Q: The target is a bacterial DUF2200 domain-containing protein: MNARLFAMRFADLYPAYVNKAEGKGRTRDEVDTIIAYATGVSSEDLHALVEDPESSTTVGEFFDQATLPANAHLITGSVCGVKVQEVDDPTMKKIRILDELIDELAKGKAMEKILR

The starting binder is an antibody Fv: VH: DVQLQESGPSLVKPSQTLSLTCSVTGDISLVPILSWIRKFPGNRLEYMGYVDEDGDTYYNPSLKSRISITRDTSKNQYYLDLNSVTTEDTATYYCANTFLDYWGQGTLVTVSA VL: DIVLTQSPATLSVTPGNSVSLSCRASQSVIAPRHWYQQKSHESPRLLIKALDKLVSGIPSRFSGSGSGTDFTLSINSVETEDFGMYFCQQEDGDRLTFGGGTKLEIK

Backbone model:
């Protein structure tokens, strides 16, 4: 039940992560660090993707290729009323894991605690 | 470029099913997902749901027990059925593509006894 | 759930002046945010996507900005064709929420 979200350009979703964090006084650099941690995508590749107005990489493609960190099983919590650890779709689970980490950043959690 | 056009009855009685068709012409590759949106009197917009290329759907939870969105790929037509309507379902109904950058012209449906 | 509150409800402006339309989300969520225009007897028209990205074909006098729960549509030097309704919208997964609208009218 995720077809619209997966079809969205990742470059069009990315500002929402930054906006949430900056609304609580956190920085884009912190967001980019968390994305790199959660997905295995280098900061260089992330910037090339989100800064290219012609990028066609979709959210589904970006997260399908993502490699979760070794400690991903330690990332629990609820996003949109759903516990992250209970998400069945592997791609959607990666999205919700990142959502949880950005929510923790916005709530003021220290980076070393976020980056388990 | 793509064109979307809503059609169906303009008047429906309470407790009946509201049934609308969206016809898509032009570059149909621009509509891999077809959405329905309605605008109530007083300018409130409500996203109703979508159907995708595989026939899978998303429905707004407020409508979930009453709504059905389907498609006929051979005709490039999409259908909205809303069961058990009341006067509060009076609205202008629109179809739109995946990210709501192409819209139909809308069709006003009045629910009245 | 999440409510988008637009202010003001009605904005009267003389053509040539600049305006800002406000939208506030009731909760801080990770959500792409968009703006639409709807003129009388027309369908909604997407103006700004993903907070600040101008849609192809939309005049450059339109711009979007914001952070956190607050986002803004700005119109620099309003033209007579700009009068009508403006709606903000955000996405939260498959849930799409629209604001109640701001009417932009001639002063």
């Amino acid at each position: 039940m995720n077809a619209r979200l997966f079809a969205m350009r990742f470059a069009d979703l990315y500002p929402a992560y930054v906006n949430k964090a900056e609304g609580k006084g956190r920085t884009r650099d912190e967001v980019d660090t968390i994305i790199a941690y959660a997905t295995g995508v280098s900061s260089e590749d992330l910037h090339a993707l989100v800064e290219d107005p012609e990028s066609s990489t979709t959210v589904g493609e970006f997260f399908d290729q993502a490699t979760l960190p070794a400690n991903a099983h330690l990332i629990t919590g609820s996003v949109c009323g759903v516990k992250v650890q209970e998400v069945d779709d592997p791609t959607m689970k990666k999205i919700r894991i990142l959502d949880e980490l950005i929510d923790e950043l916005a709530k003021g959690k220290a980076m070393e605690k976020i980056l388990r | 470029d793509v064109q979307l056009q809503e059609s169906g009855p303009s008047l429906v009685k309470p407790s009946q099913t509201l049934s609308l068709t969206c016809s898509v012409t032009g570059d149909i590759s621009l509509v891999p997902i077809l959405s329905w949106i309605r605008k109530f009197p007083g300018n409130r917009l409500e996203y109703m749901g979508y159907v995708d290329e595989d026939g899978d759907t998303y429905y707004n939870p407020s409508l979930k027990s009453r709504i059905s969105i389907t498609r006929d790929t051979s005709k490039n037509q999409y259908y909205l059925d809303l069961n058990s309507v009341t006067t509060e379902d009076t609205a202008t109904y629109y179809c739109a593509n995946t990210f709501l950058d192409y819209w139909g012209q809308g069709t006003l449906v009045t629910v009245s006894a | 759930d999440i409510v988008l509150t637009q202010s003001p409800a009605t904005l009267s402006v003389t053509p040539g002046n600049s305006v800002s339309l406000s939208c506030r989300a009731s909760q801080s969520v990770i959500a792409p945010r968009h703006w639409y225009q709807q003129k009388s007897h027309e369908s909604p028209r997407l103006l700004i996507k993903a907070l600040d990205k101008l849609v192809s074909g939309i005049p450059s006098r339109f711009s979007g900005s914001g952070s956190g729960t607050d986002f803004t549509l700005s119109i620099n030097s309003v033209e007579t064709e700009d009068f009508g309704m403006y709606f903000c919208q955000q996405e939260d997964g498959d849930r799409l929420t629209f604001g109640g609208g701001t009417k932009l009218e001639i002063k």

Where do they meet?

A: The structures are predictions, and every effect on binding comes from computation rather than experiment. Numbering runs sequentially along each chain, not by an antibody scheme.

The heavy chain covers target Ala3, Arg4, Ala7 and Met8, and light-chain Glu91 forms a salt bridge with that arginine. The light chain also lies along the target helix carrying Asp12, Ala16, Asn19 and Lys20. Each mutant is compared with its parent, the best design so far.

Q: What happens to binding with heavy-chain Y50S and light-chain K53E?

A: It is predicted to get much weaker. In the parent, heavy-chain Tyr50 hydrogen-bonds to the target's Ala3 backbone, and light-chain Lys53 pairs with target Asp12. Serine may not reach, and glutamate may repel the aspartate, but the mutant has no reliable pose to check either idea against.

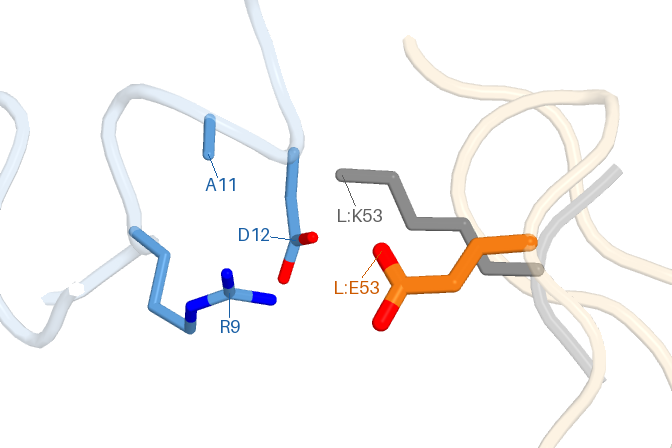
Light-chain K53E near target Arg9, Ala11 and Asp12, with the old side chain gray, the new one orange and target residues blue. Each close-up shows one of several predicted models, with close polar atoms joined by dashes; some don't hold up in repeat predictions, and the text doesn't count them.

Q: True or false: with heavy-chain F99H and light-chain G93Y, the antibody no longer binds as well as the parent.

A: False; predicted binding improves, and both mutations carry forward. Light-chain Gly93 only grazes target Arg4, whereas tyrosine rests against target Leu5, Met92 and Arg96 and hydrogen-bonds to Asp99. Heavy-chain His99 keeps the packing on target Ala7 and Met8 and adds a hydrogen bond to Ala7's backbone. Either mutation could supply the gain.

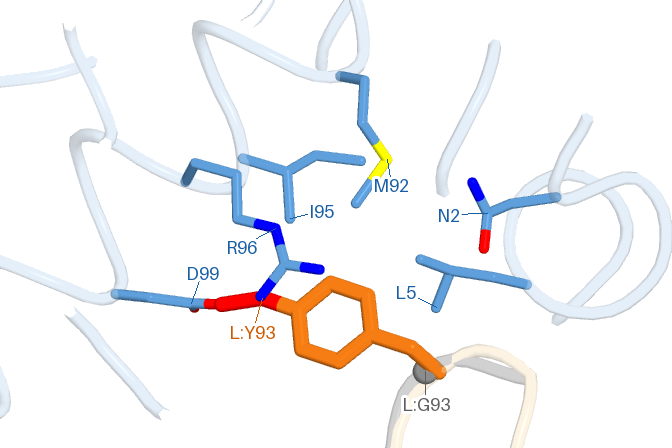
Light-chain G93Y with target Leu5, Met92, Arg96 and Asp99.

Q: I'm tempted to drop light-chain D94N with L96I. Would I miss a better binder?

A: No, modelled binding declines sharply. Light-chain Asn94 stays against target Asn2 and adds hydrogen bonds to it and to the target's Met1 backbone. Isoleucine contacts target Arg4 as leucine does. These contacts don't explain the loss.

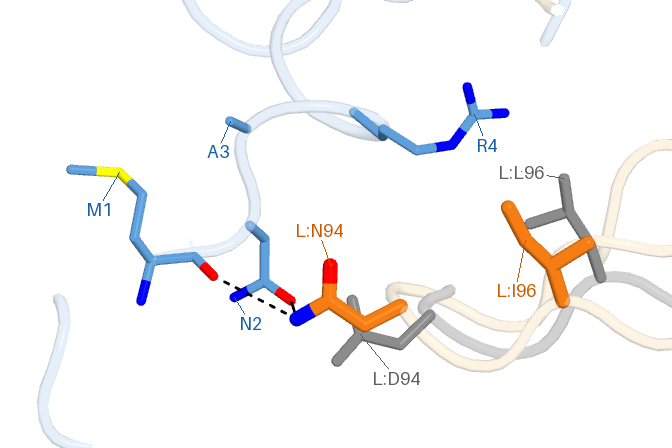
Light-chain D94N and L96I beside target Met1 through Arg4.

Q: Is binding worse or better with light-chain Y93W and L96I?

A: Far worse, by prediction. Tryptophan still lies against target Met92 and Arg96, but loses tyrosine's contact with target Leu5 and its hydrogen bond to Asp99. The missing hydroxyl may matter. However, Ile96, though still touching target Arg4, also appears in the previous mutant and could share the blame.

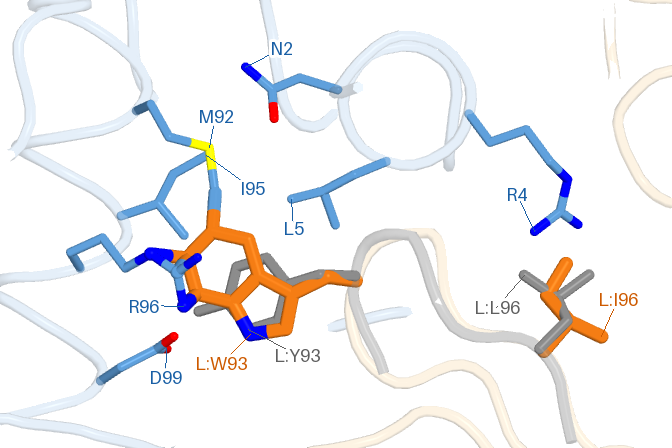
Light-chain Y93W and L96I with target Arg4, Leu5, Met92, Arg96 and Asp99.

Q: What's the verdict on heavy-chain I33W with light-chain P32M?

A: Strongly unfavorable in the model, which cannot place the antibody with confidence. In the parent, heavy-chain Ile33 sits against target Ala3 and Arg4, and light-chain Pro32 against target Met8 and Leu13. Larger side chains may crowd these spots, and losing proline may loosen CDR-L1.

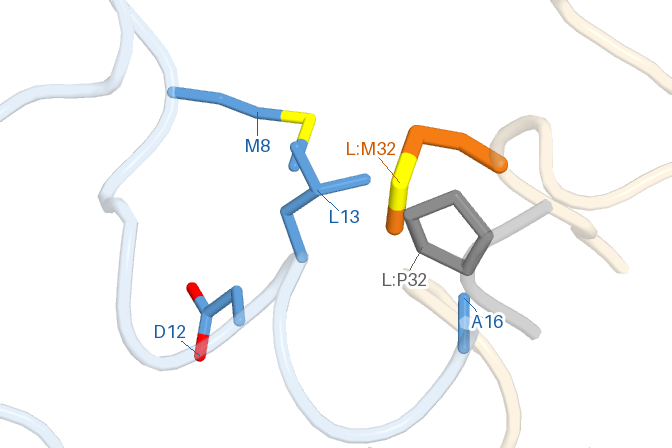
Light-chain P32M near target Met8, Asp12, Leu13 and Ala16.

Q: What happens if we go with light-chain Y93R and L96F?

A: Predicted binding falls steeply, leaving no dependable pose. Arginine would replace a well-packed ring with a positive charge near target Arg96, while phenylalanine may be too bulky for leucine's place against target Arg4. Both explanations are inferences from the parent.

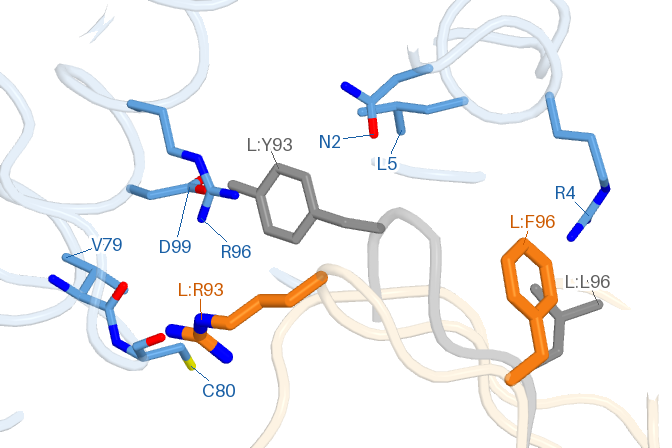
Light-chain Y93R and L96F laid onto the parent's pose, with target Arg4, Leu5, Arg96 and Asp99.

Q: True or false: light-chain D92Y leaves the antibody binding less well than the parent.

A: False; it is predicted to bind better and becomes the new parent. Aspartate at this CDR-L3 position hardly reaches target Cys80, while tyrosine packs against it. An aromatic ring probably suits that fairly nonpolar loop residue better than a short, charged side chain. Here the gain belongs to a single mutation.

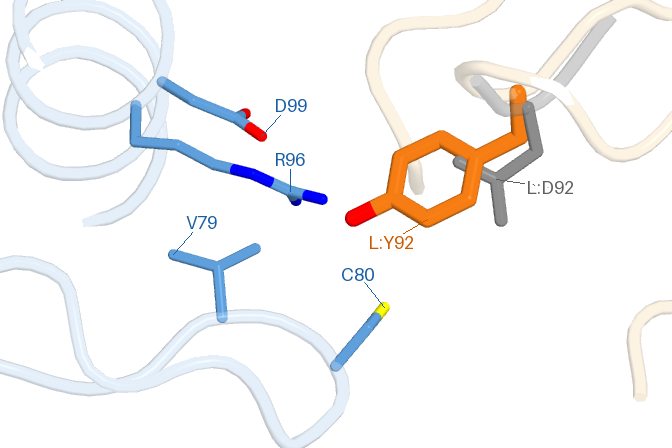
Light-chain D92Y with target Val79, Cys80, Arg96 and Asp99.

Q: Would skipping light-chain I30D with D94H mean missing a better binder?

A: No, expected binding is much weaker, and the pose is uncertain. The parent's light-chain Ile30 nestles among target Ala16, Tyr17, Lys20 and Ile102, a largely nonpolar patch where burying aspartate would probably be costly. Histidine may also disturb light-chain Asp94's contact with target Asn2.

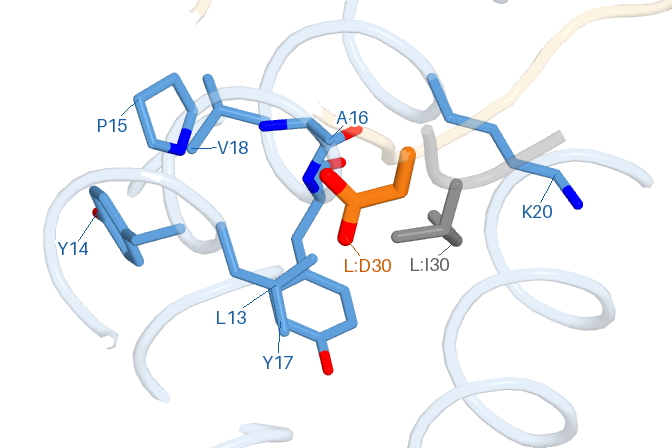
Light-chain I30D laid onto the parent's pose, near target Ala16, Tyr17 and Lys20.

Q: Is binding worse or better with light-chain D52S?

A: Neither; the prediction is about the same, so the parent stays. Neither aspartate nor serine makes a lasting target contact from this CDR-L2 position, which probably explains the indifference.

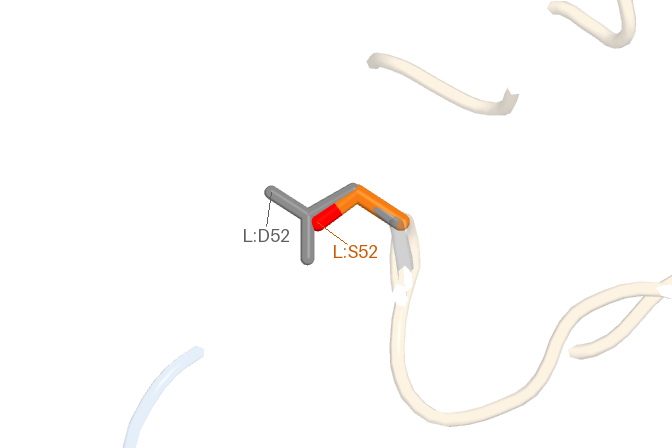
Light-chain D52S, with no target residue close enough to draw.

Q: What's the verdict on heavy-chain T98R?

A: Unfavorable, with far weaker computed binding and no trustworthy pose. Thr98, in CDR-H3, hydrogen-bonds through its backbone to target Arg4. Arginine retains that backbone, but its long, positive side chain may crowd or repel the target's own arginine.

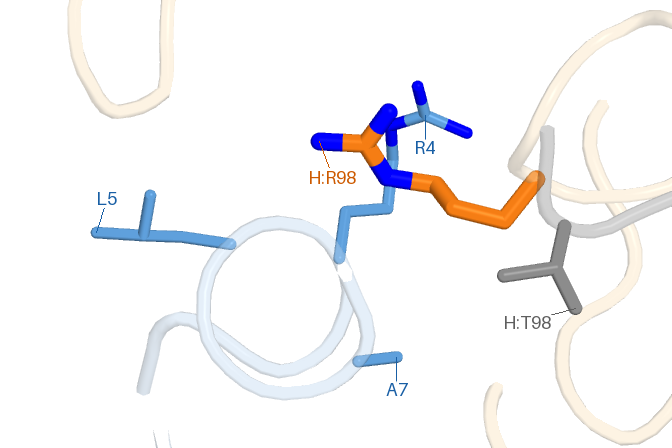
Heavy-chain T98R laid onto the parent's pose, with target Arg4, Leu5 and Ala7.

Q: What happens to binding with light-chain S28E and Y93E?

A: It gets much weaker in the prediction. Light-chain Glu28 touches target Lys20 but lacks serine's backbone hydrogen bond to it. Light-chain Glu93 gains a salt bridge to target Arg96, yet gives up tyrosine's packing and puts a negative charge beside target Asp99. Light-chain Ile30 also loses target Ile102. One salt bridge apparently cannot cover those costs.

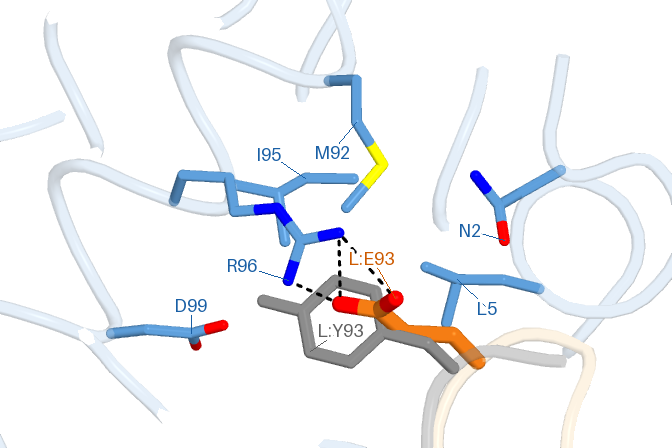
Light-chain Y93E with target Leu5, Met92, Ile95, Arg96 and Asp99.

Q: True or false: with heavy-chain H99F and light-chain L96V, binding falls below the parent's.

A: False; modelled binding improves, and this mutant becomes the parent. Heavy-chain His99 by now only brushes target Arg4, Ala7 and Met8, and the restored phenylalanine packs against them. Valine, shorter than leucine, draws back from target Arg4. Elsewhere, heavy-chain Tyr50 and Asp52 reach target Met1, and light-chain Tyr92 hydrogen-bonds to target Asp99. The interface may settle more closely, but neither mutation can be credited alone.

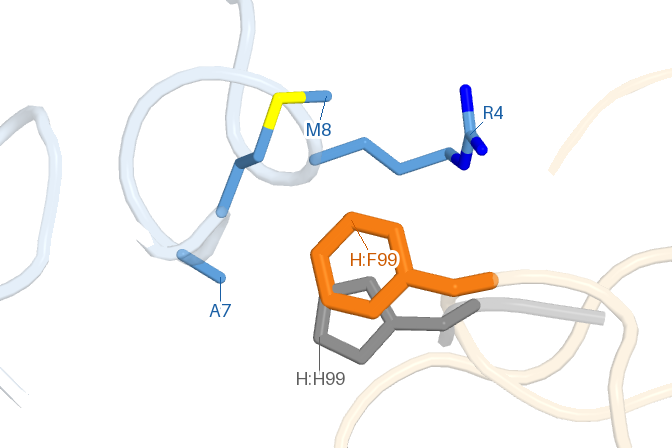
Heavy-chain H99F with target Arg4, Ala7 and Met8.

Q: I'm tempted to leave out light-chain Y93L. Would I lose a better binder?

A: No, predicted binding declines. Leucine keeps contact with target Leu5, Met92 and Arg96, but loses Asn2, Ile95 and the hydrogen bond to Asp99. Light-chain Tyr92 switches its hydrogen bond from target Asp99 to Arg96, and light-chain Asp94 loses its bonds to target Asn2. Nonpolar bulk seems to do only part of tyrosine's job.

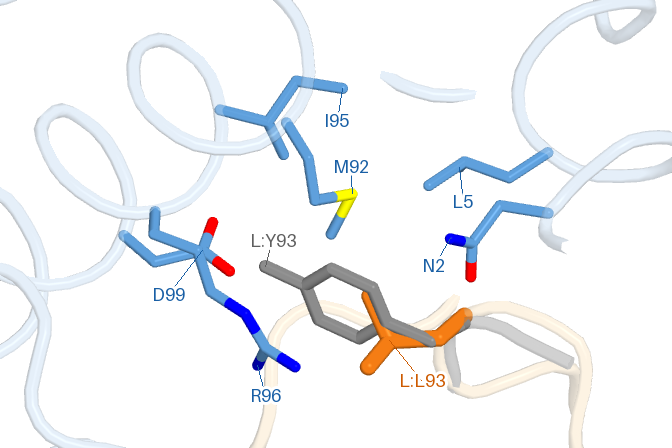
Light-chain Y93L with target Asn2, Leu5, Met92, Ile95, Arg96 and Asp99.

Q: Is binding worse or better with heavy-chain T98Y and light-chain R33T?

A: Much worse, as modelled. Heavy-chain Tyr98 keeps the backbone bond to target Arg4 and adds packing on Arg4 and Ala7, but heavy-chain Phe99 loses target Arg4 and Met8. The new ring may displace its neighbor, and extra hydrogen bonds from CDR-L3 apparently don't compensate. R33T removes a faint contact with target Asn19 and could also contribute.

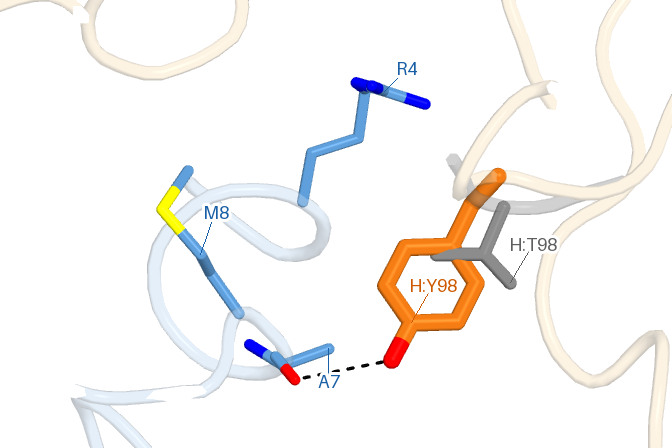
Heavy-chain T98Y with target Arg4, Ala7 and Met8.

Q: What's the verdict on light-chain I30Q with A31I?

A: Very unfavorable for predicted binding. Glutamine hydrogen-bonds to target Lys20 and the Asp99 backbone but loses isoleucine's contact with target Ile102, and light-chain Tyr92 loses its bond to target Asp99. Light-chain position 31 only skims target Ala16 either way. The patch may prefer a nonpolar residue at position 30, though that mutation isn't isolated.

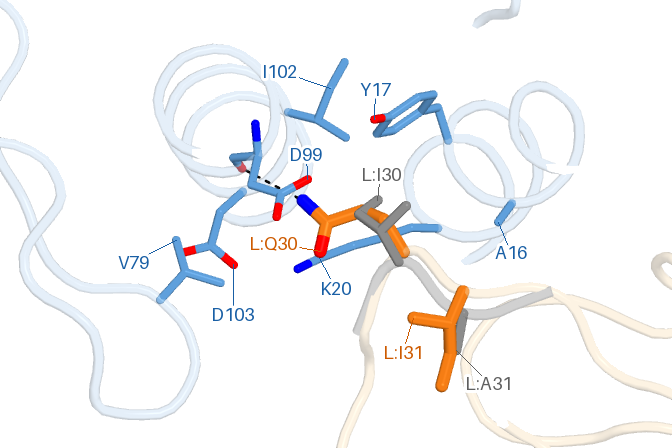
Light-chain I30Q and A31I with target Ala16, Tyr17, Lys20, Asp99 and Ile102.

Q: What happens if we go with light-chain Y93D?

A: Binding is predicted to weaken. Aspartate forms a salt bridge with target Arg96 but gives up tyrosine's broad packing and its hydrogen bond to target Asp99. The heavy chain also loses its contacts with target Met1. Charge pairing again looks like a poor substitute for the ring.

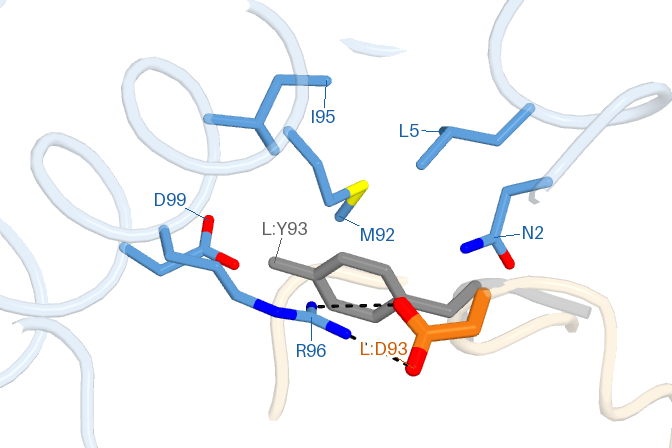
Light-chain Y93D with target Leu5, Met92, Ile95, Arg96 and Asp99.

Q: Which design comes out best overall?

A: The one carrying light-chain D92Y, G93Y and L96V, with heavy-chain position 99 back at phenylalanine: VH: DVQLQESGPSLVKPSQTLSLTCSVTGDISLVPILSWIRKFPGNRLEYMGYVDEDGDTYYNPSLKSRISITRDTSKNQYYLDLNSVTTEDTATYYCANTFLDYWGQGTLVTVSA VL: DIVLTQSPATLSVTPGNSVSLSCRASQSVIAPRHWYQQKSHESPRLLIKALDKLVSGIPSRFSGSGSGTDFTLSINSVETEDFGMYFCQQEYYDRVTFGGGTKLEIK

Its predicted binding is far better than the starting design's, and its interface is modelled with confidence.

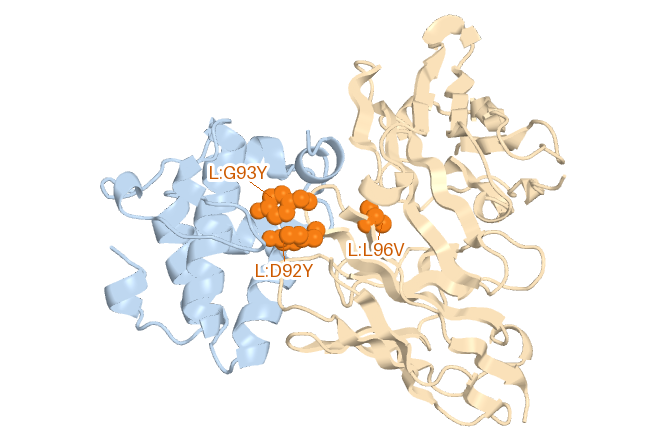
The final complex, with the target pale blue, the binder pale orange and side chains that differ from the start as orange spheres.

Q: So what does this target want from a binder?

A: The predictions favor neighboring tyrosines in CDR-L3. Light-chain Tyr92 covers target Cys80, light-chain Tyr93 spans target Asn2, Leu5, Met92, Ile95 and Arg96, and both hydrogen-bond to target Asp99. Single mutations support both choices.

Around target Arg4, they favor heavy-chain Phe99 together with a small light-chain Val96, a compact heavy-chain Thr98, and an acidic light-chain Glu91, though that last position is never varied. Paired mutations give less direct support for keeping nonpolar light-chain Ile30 and Pro32, positive light-chain Lys53 beside target Asp12, and heavy-chain Ile33 and Tyr50 against target Ala3 and Arg4.

They argue against bulky residues at heavy-chain 98, polar ones at light-chain 30, and trading light-chain Tyr93 for a charge. Here, a new hydrogen bond or salt bridge is not expected to improve binding when it comes at the cost of established packing.